How does a binder grip a site where exposed strand backbone and aromatic rings lie among acidic side chains? That is the problem posed here by a GNAT family N-acetyltransferase from Arsenicicoccus. Every structure below is predicted, and every binding outcome is inferred from those models rather than measured.

Target sequence: MTDVQVTNNPEQHRYEARIDGELAGFAEYQLTDDLAEFTHTEVDPAFEGKGVGSALARYGLDDVREQGTRKVKPTCPFIKGWIERHREYEPLVYGG

Starting nanobody: QVQLVESGGGLVQAGGSLRLSCAASGSSSGFASMGWYRQAPGKQREVVATSSVLFPTKYADSVKGRFTISRDNDKNTVDLQMNNLKPEDTADYYCRASDYGYGAGGPSYWGQGTQVTVSS

A model of the two together, with the target as the first chain:
Amino acid sequence: MTDVQVTNNPEQHRYEARIDGELAGFAEYQLTDDLAEFTHTEVDPAFEGKGVGSALARYGLDDVREQGTRKVKPTCPFIKGWIERHREYEPLVYGG
Amino acid sequence: QVQLVESGGGLVQAGGSLRLSCAASGSSSGFASMGWYRQAPGKQREVVATSSVLFPTKYADSVKGRFTISRDNDKNTVDLQMNNLKPEDTADYYCRASDYGYGAGGPSYWGQGTQVTVSS
């Protein structure tokens, strides 16, 4: 059973995914008062196929929605594509 | 176009050493990650070692302490020093590289492989 743990690291401006305590991936962001821009997503190839990218996208988008102060600007191709496949997040997108 | 060429495989006695080398060419943006994978007959391909500018170096548990990955970014090469080889290390060894600027689901590239056989 693969258990992907995602946390926010505000000092590094990124969400971080861990498996068994090892950093498996991250989703970087830049914040303004009203925007959360998701700029870059990386998954360690050693952890490929374990749902790391999806966990980062889901957690990060849910976190922005729950805080309720920002819209999302998905300049990262992975997050942009993930939102296109998960249309429940489209209202969260800036200009959407 | 990206090309990866492995070398250094061969037949070796248990307890011996080999050094694999992989030369990568054709990327204008560089490679975020390079690594070695292996596939034994009848088994799935598994990660052996990875070297990344973004993540700590990682080794499969079965090779820790025996294998060392090293990378030369100027030459776009990645080597795998394999010491204290065991018959279970017998496999085709593949080099993998991923271009800079792509995240999850972005392109990665594979070499053709080099055979390592460890005899007891």
């Amino acid at each position: 059973m693969t258990d992907v743990q995602v946390t926010n690291n505000p000092e590094q401006h990124r969400y971080e995914a861990r498996i068994d305590g090892e950093l498996a991936g991250f989703a970087e962001y830049q914040l303004t008062d009203d925007l959360a821009e998701f700029t870059h997503t990386e998954v360690d190839p050693a952890f490929e196929g374990k749902g790391v990218g999806s966990a980062l996208a889901r957690y990060g988008l849910d976190d922005v929605r729950e805080q309720g102060t920002r819209k999302v600007k998905p300049t990262c191709p992975f997050i942009k594509g993930w939102i296109e496949r998960h249309r429940e997040y489209e209202p969260l997108v800036y200009g959407g | 176009q990206v090309q990866l060429v492995e070398s250094g495989g061969g037949l070796v006695q248990a307890g011996g050493s080999l050094r694999l080398s992989c030369a990568a060419s054709g990327s204008s943006s560089g490679f975020a990650s390079m690594g070695w994978y292996r596939q034994a007959p009848g088994k799935q391909r598994e990660v052996v070692a990875t070297s990344s500018v973004l993540f700590p170096t990682k080794y499969a548990d079965s090779v820790k302490g025996r294998f060392t990955i090293s990378r030369d970014n100027d030459k776009n090469t990645v080597d795998l020093q394999m010491n204290n080889l065991k018959p279970e290390d017998t496999a085709d060894y593949y080099c993998r590289a991923s271009d800079y600027g792509y995240g999850a689901g972005g392109p990665s590239y594979w070499g053709q492989g080099t055979q390592v056989t460890v005899s007891s």

Numbering runs sequentially along each chain, not by an antibody scheme. In the binder's CDR2, Leu54 rests on target Glu42, Phe55 lies across two target strands, and Lys58 pairs with target Asp44. In CDR3, Arg96 pairs with target Glu48. Each step mutates the running best, initially this design.

## Step 1: Positions 55 and 102

What happens with F55L in CDR2 and Y102R in CDR3?

The pair is predicted to be deleterious and is dropped. Phe55 contacts target Leu23, Ala24, Gly25, Phe26, Glu42, Val43 and Asp44, whereas Tyr102 only grazes target Thr41 and Glu42. The variant cannot be placed reliably. Leucine may cover too little of this broad patch, though either mutation could be responsible.

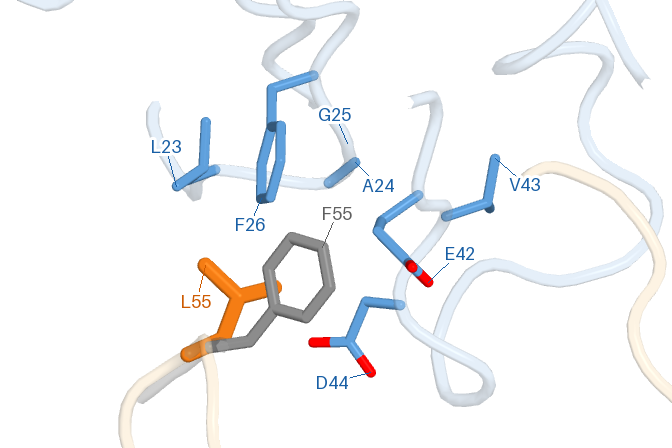
F55L is overlaid on the earlier pose (old side chain gray, new orange), with target Leu23 to Phe26 and Glu42 to Asp44 in blue. In every panel, a dashed line is a polar contact in that particular model; the text goes by what most predictions agree on, which may be fewer bonds.

## Step 2: Positions 55 and 104

How does F55V fare alongside A104F in CDR3?

This combination is also predicted to be deleterious. Valine offers the target strands less surface than Phe55, while phenylalanine adds bulk where Ala104 brushes target Thr41 and Phe78. No dependable complex emerges, and the two effects cannot be separated.

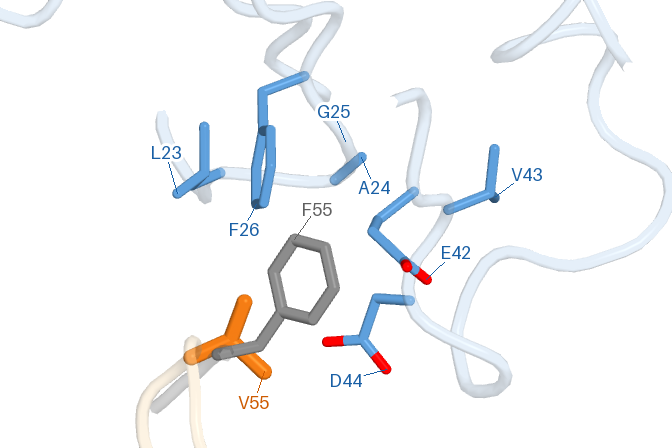
F55V is laid onto the earlier pose beside target Leu23 to Phe26 and Glu42 to Asp44.

## Step 3: Positions 55 and 101

What follows from F55E with G101I in CDR3?

The predicted effect is deleterious, and the binding geometry is uncertain. Glutamate would replace a ring with a negative charge near target Glu42 and Asp44, which plausibly repel it. Gly101 scarcely reaches target His40, but isoleucine could also restrict the loop.

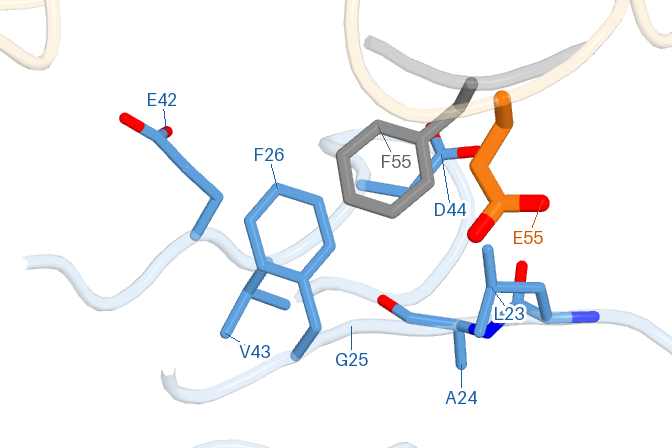
F55E is superimposed on the earlier pose near target Phe26, Glu42 and Asp44.

## Step 4: Position 58

What does K58N do on its own?

It is predicted to be deleterious, so the starting design stays. Lys58 lies against target Glu22 and Phe47, hydrogen-bonds to the Leu23 backbone and forms a salt bridge with Asp44. The variant has no trustworthy placement, but short, polar asparagine probably replaces little of this.

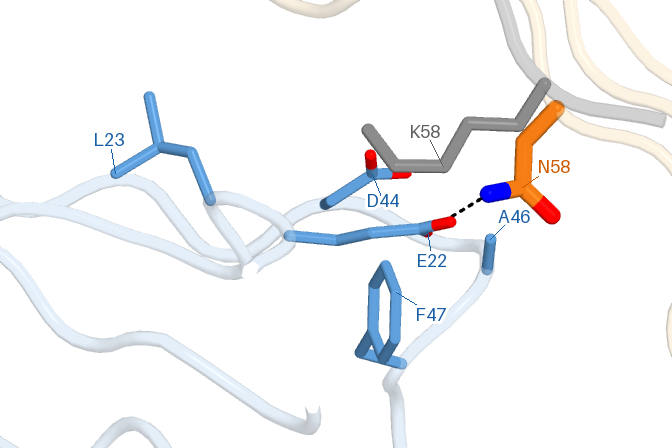
K58N is shown with target Glu22, Leu23, Asp44, Ala46 and Phe47.

## Step 5: Positions 58 and 103

What about K58Y together with G103S in CDR3?

The pair is predicted to be neutral and is not kept. Tyr58 gives up lysine's polar bonds and leans on target Ala46 and Phe47. Ser103 retains glycine's faint contacts with target Thr41 and Glu42 and also brushes Pro77. Nonpolar packing may substitute for charge at 58, unless serine is masking a loss.

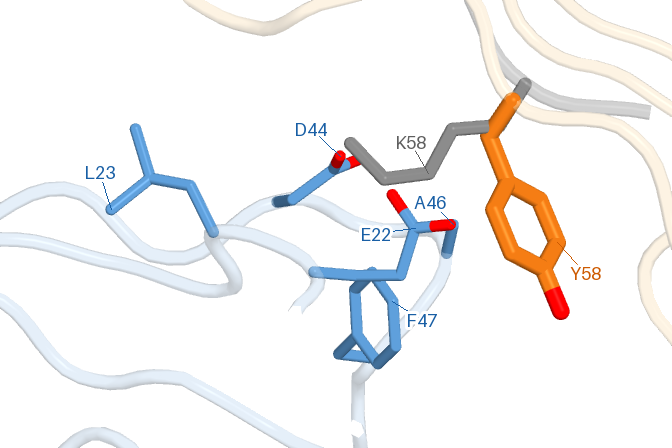
K58Y appears among target Glu22, Leu23, Asp44, Ala46 and Phe47.

## Step 6: Positions 99 and 103

How does G103S fare when paired with D99E, also in CDR3?

Together they are predicted to be beneficial, and both enter the running best. Neither aspartate nor glutamate at 99 holds a steady target contact. Ser103 still skims target Thr41 and Glu42, and now Phe78 too. Such light contacts do not explain the gain.

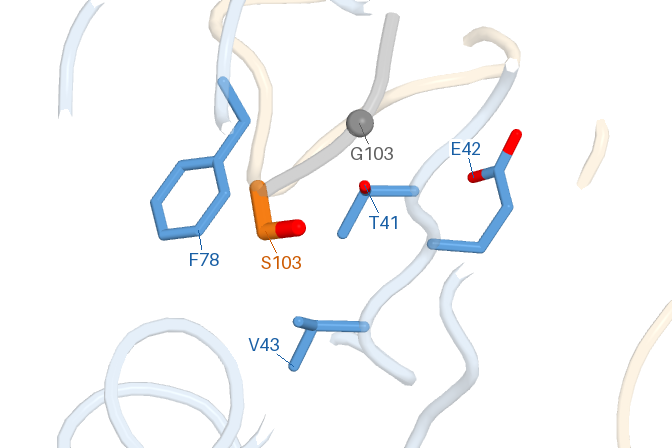
G103S is shown beside target Thr41, Glu42, Val43 and Phe78.

## Step 7: Positions 33 and 100

What results from S33N in CDR1 and Y100K in CDR3?

The prediction is neutral, and neither is carried forward. Asn33 sits against target Pro45 as serine does, and Lys100 loses tyrosine's marginal contact with target Glu42. Elsewhere, binder Thr50 meets target Ala46, and binder Ser103 and Ala104 hydrogen-bond to the target Thr41 backbone. Added contacts evidently need not yield a net gain.

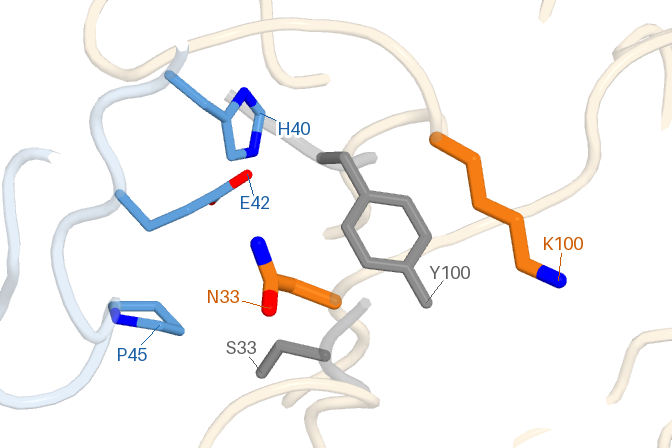
S33N and Y100K are drawn with target His40, Glu42 and Pro45.

## Step 8: Positions 54 and 100

How do L54R and Y100W affect the design?

They are predicted to be strongly deleterious and are discarded. Leu54 packs against target Glu42, which Tyr100 only grazes. Arginine might seem a match for that acid, yet no reliable complex forms in the model. Lost packing at 54 or tryptophan's bulk could be the cause.

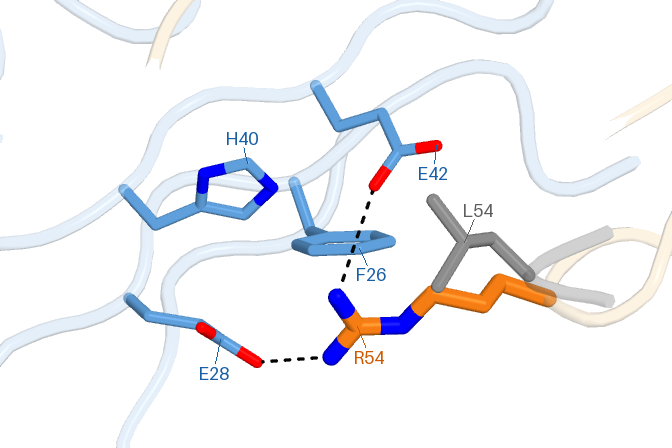
L54R is shown near target Phe26, Glu28, His40 and Glu42.

## Step 9: Position 96

What is the effect of R96Y alone?

This mutation is predicted to be strongly deleterious, so Arg96 stays. Tyrosine cannot reproduce arginine's salt bridge with target Glu48, and the binder's placement becomes uncertain. That suggests the arginine helps anchor CDR3 to this target loop.

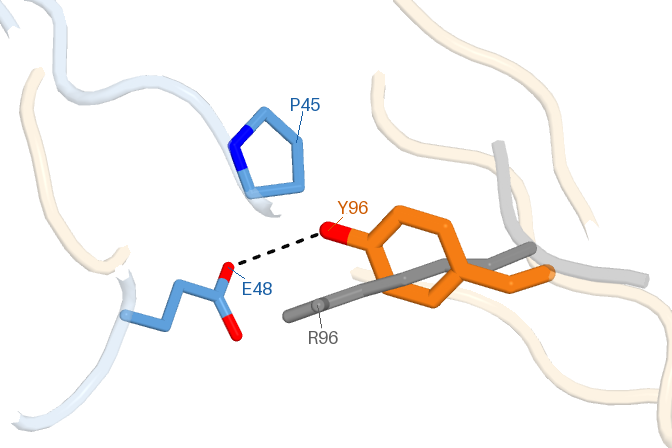
R96Y is drawn beside target Pro45 and Glu48.

## Step 10: Positions 54 and 98

What comes of L54Y with S98V in CDR3?

The pair is predicted to be strongly beneficial, and both join the running best. Tyr54 keeps leucine's contact with target Glu42 and extends to Phe26 and His40. Val98 settles on target Pro45, which serine hardly reaches. Binder Ser103 also packs against target Phe78, and binder Ala104 gains a backbone-to-backbone hydrogen bond with target Val43.

A ring among rings and a nonpolar branch on proline are both plausible improvements, but neither is tested alone.

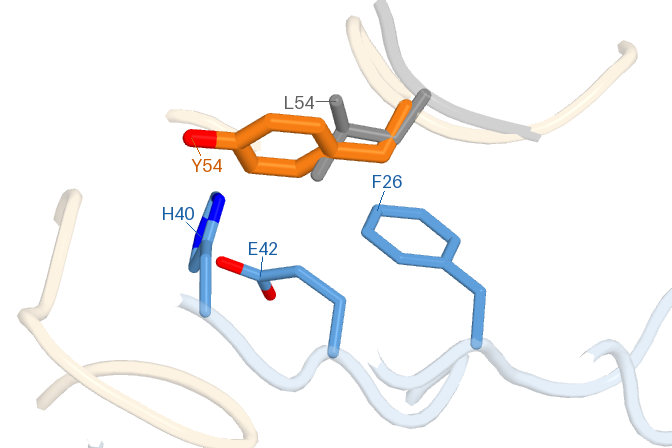
L54Y is shown with target Phe26, His40 and Glu42.

## Step 11: Position 96

How does the design respond to R96K?

The swap is predicted to be strongly deleterious and is rejected. Lys96 still forms the salt bridge with target Glu48, and binder Lys58 gains packing on target Asp44. However, Val98 loses its hold on target Pro45, and Ala104 loses its bond to target Val43. Charge alone seems insufficient: arginine's longer reach and flat guanidinium group may help position CDR3.

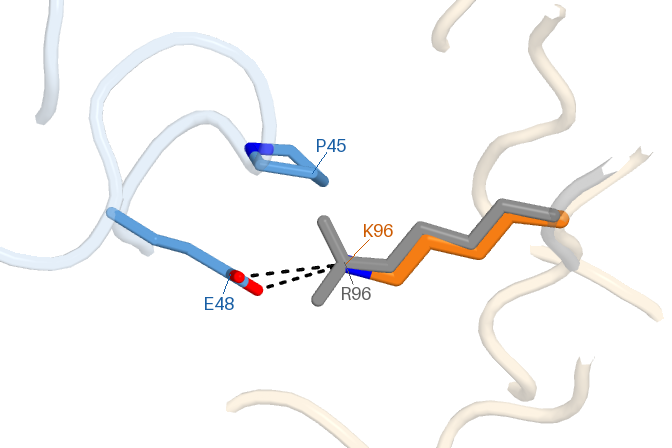
R96K appears next to target Pro45 and Glu48.

## Step 12: Positions 101 and 103

What do G101D and S103R do together?

Their predicted effect is strongly deleterious, leaving the running best unchanged. Position 101 has no stable target contact before or after. Ser103 by now touches target Pro77 and Phe78 and hydrogen-bonds to the latter's backbone, while Arg103 keeps only Pro77. Binder Ala104 also loses its Val43 bond and Phe78 packing with the target. Arginine may be too large here, although Asp101 could also distort the loop.

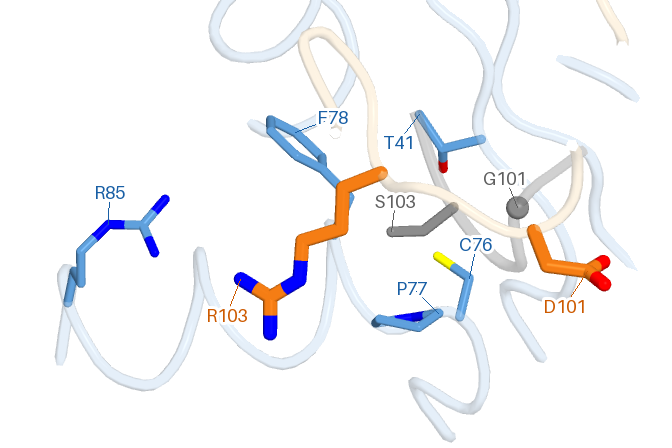
S103R and G101D are shown with target Thr41, Cys76, Pro77, Phe78 and Arg85.

## Step 13: Positions 33 and 54

Where do S33I and Y54N lead?

They are predicted to be strongly deleterious, and neither is retained. Ile33 presses more firmly than serine on target Pro45, and binder Lys58 gains target Ala46. Asn54 keeps target Phe26 and hydrogen-bonds to Glu42, but loses tyrosine's packing on His40 and Glu42. Val98's packing on target Pro45 and Ala104's bond to target Val43 also go. The missing ring may matter, or Ile33 may displace Val98.

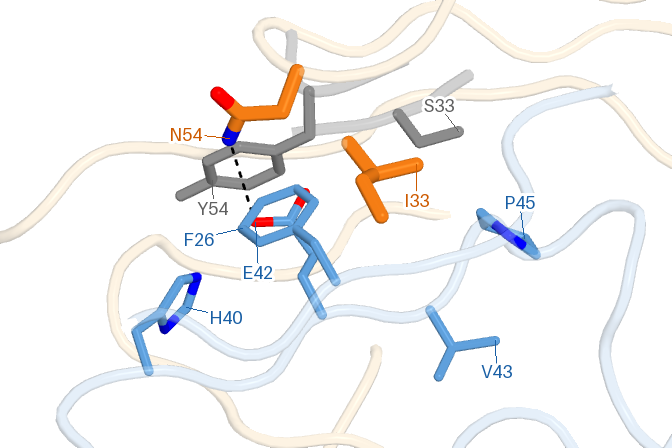
Y54N and S33I are drawn with target Phe26, His40, Glu42, Val43 and Pro45.

## Step 14: Position 58

What happens with K58L alone?

It is predicted to be beneficial and becomes part of the running best. Leu58 preserves packing on target Glu22 and Phe47 while giving up the Leu23 hydrogen bond and Asp44 salt bridge. Binder Ser103 also loses its packing on target Phe78. Taken with the asparagine and tyrosine results, this suggests that nonpolar surface matters more than charge here, perhaps because leucine avoids the cost of stripping water from lysine.

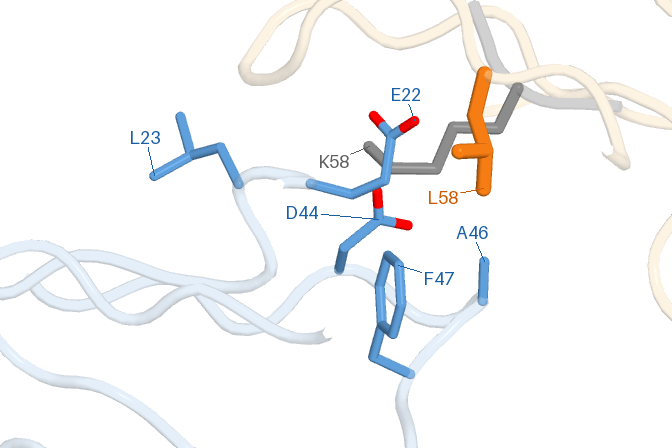
K58L is shown among target Glu22, Leu23, Asp44, Ala46 and Phe47.

## Step 15: Position 55

How does F55N fare by itself?

The mutation is predicted to be strongly deleterious, so Phe55 remains. With asparagine in place of the ring that spans both target strands, the model finds no convincing complex. This isolates position 55 and, in keeping with the earlier substitutions, suggests that the patch needs a broad, flat, nonpolar partner.

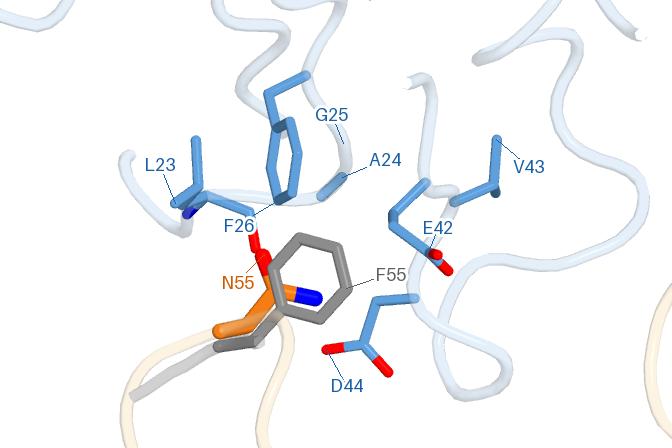
F55N is overlaid on the earlier pose with target Leu23 to Phe26 and Glu42 to Asp44.

## Step 16: Position 58

What does L58P do?

Proline is predicted to be strongly deleterious, and leucine stays. Leu58 rests on target Glu22 and Phe47, whereas the variant cannot be positioned with confidence. Although nonpolar, proline has little reach and lacks a backbone NH, so it may both miss the patch and distort the binder.

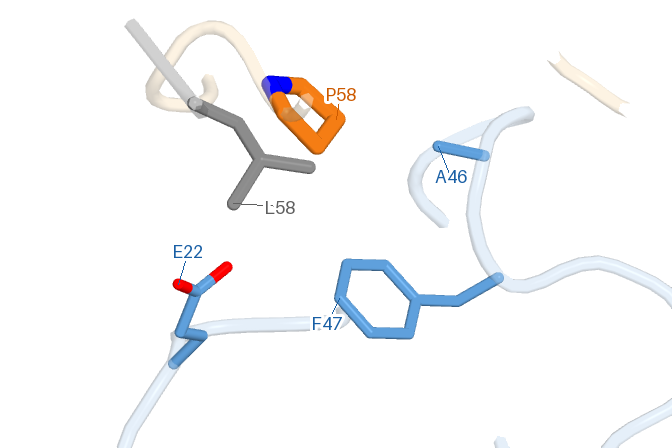
L58P is drawn beside target Glu22, Ala46 and Phe47.

## What this target wants

The best design carries L54Y, K58L, S98V, D99E and G103S. Together these are predicted to be strongly beneficial relative to the start, and the interface is modelled with confidence.

Final sequence: QVQLVESGGGLVQAGGSLRLSCAASGSSSGFASMGWYRQAPGKQREVVATSSVYFPTLYADSVKGRFTISRDNDKNTVDLQMNNLKPEDTADYYCRAVEYGYSAGGPSYWGQGTQVTVSS

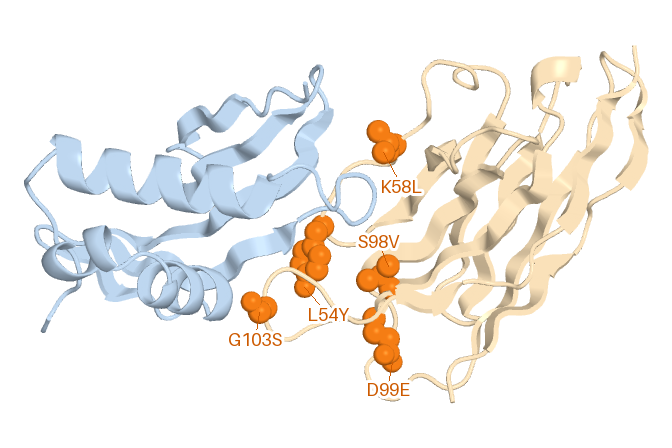
The whole final complex shows the target in pale blue and the binder in pale orange, with side chains changed from the start as orange spheres.

Despite the site's acidity, the predictions favor a largely nonpolar CDR2. Phe55 covers the target strands, Tyr54 meets target Phe26, His40 and Glu42, and Leu58 lies on target Glu22 and Phe47. Positive charge is favored at Arg96, which pairs with target Glu48 and hydrogen-bonds to the Pro45 backbone. Framework Lys64 also pairs with target Glu22, though its contribution is untested.

In the rest of CDR3, the predictions favor compact contact residues: Val98 on target Pro45, serine at 103, and Ala104, which packs on target Thr41 and Phe78 and makes backbone hydrogen bonds with Thr41 and Val43. The evidence for these positions, and for 54, comes only from paired mutations.

The predictions argue against smaller or polar residues at 55, asparagine or proline at 58, and replacing Arg96, even with lysine. More tentatively, they disfavor arginine or asparagine at 54 and bulk at 103 or 104.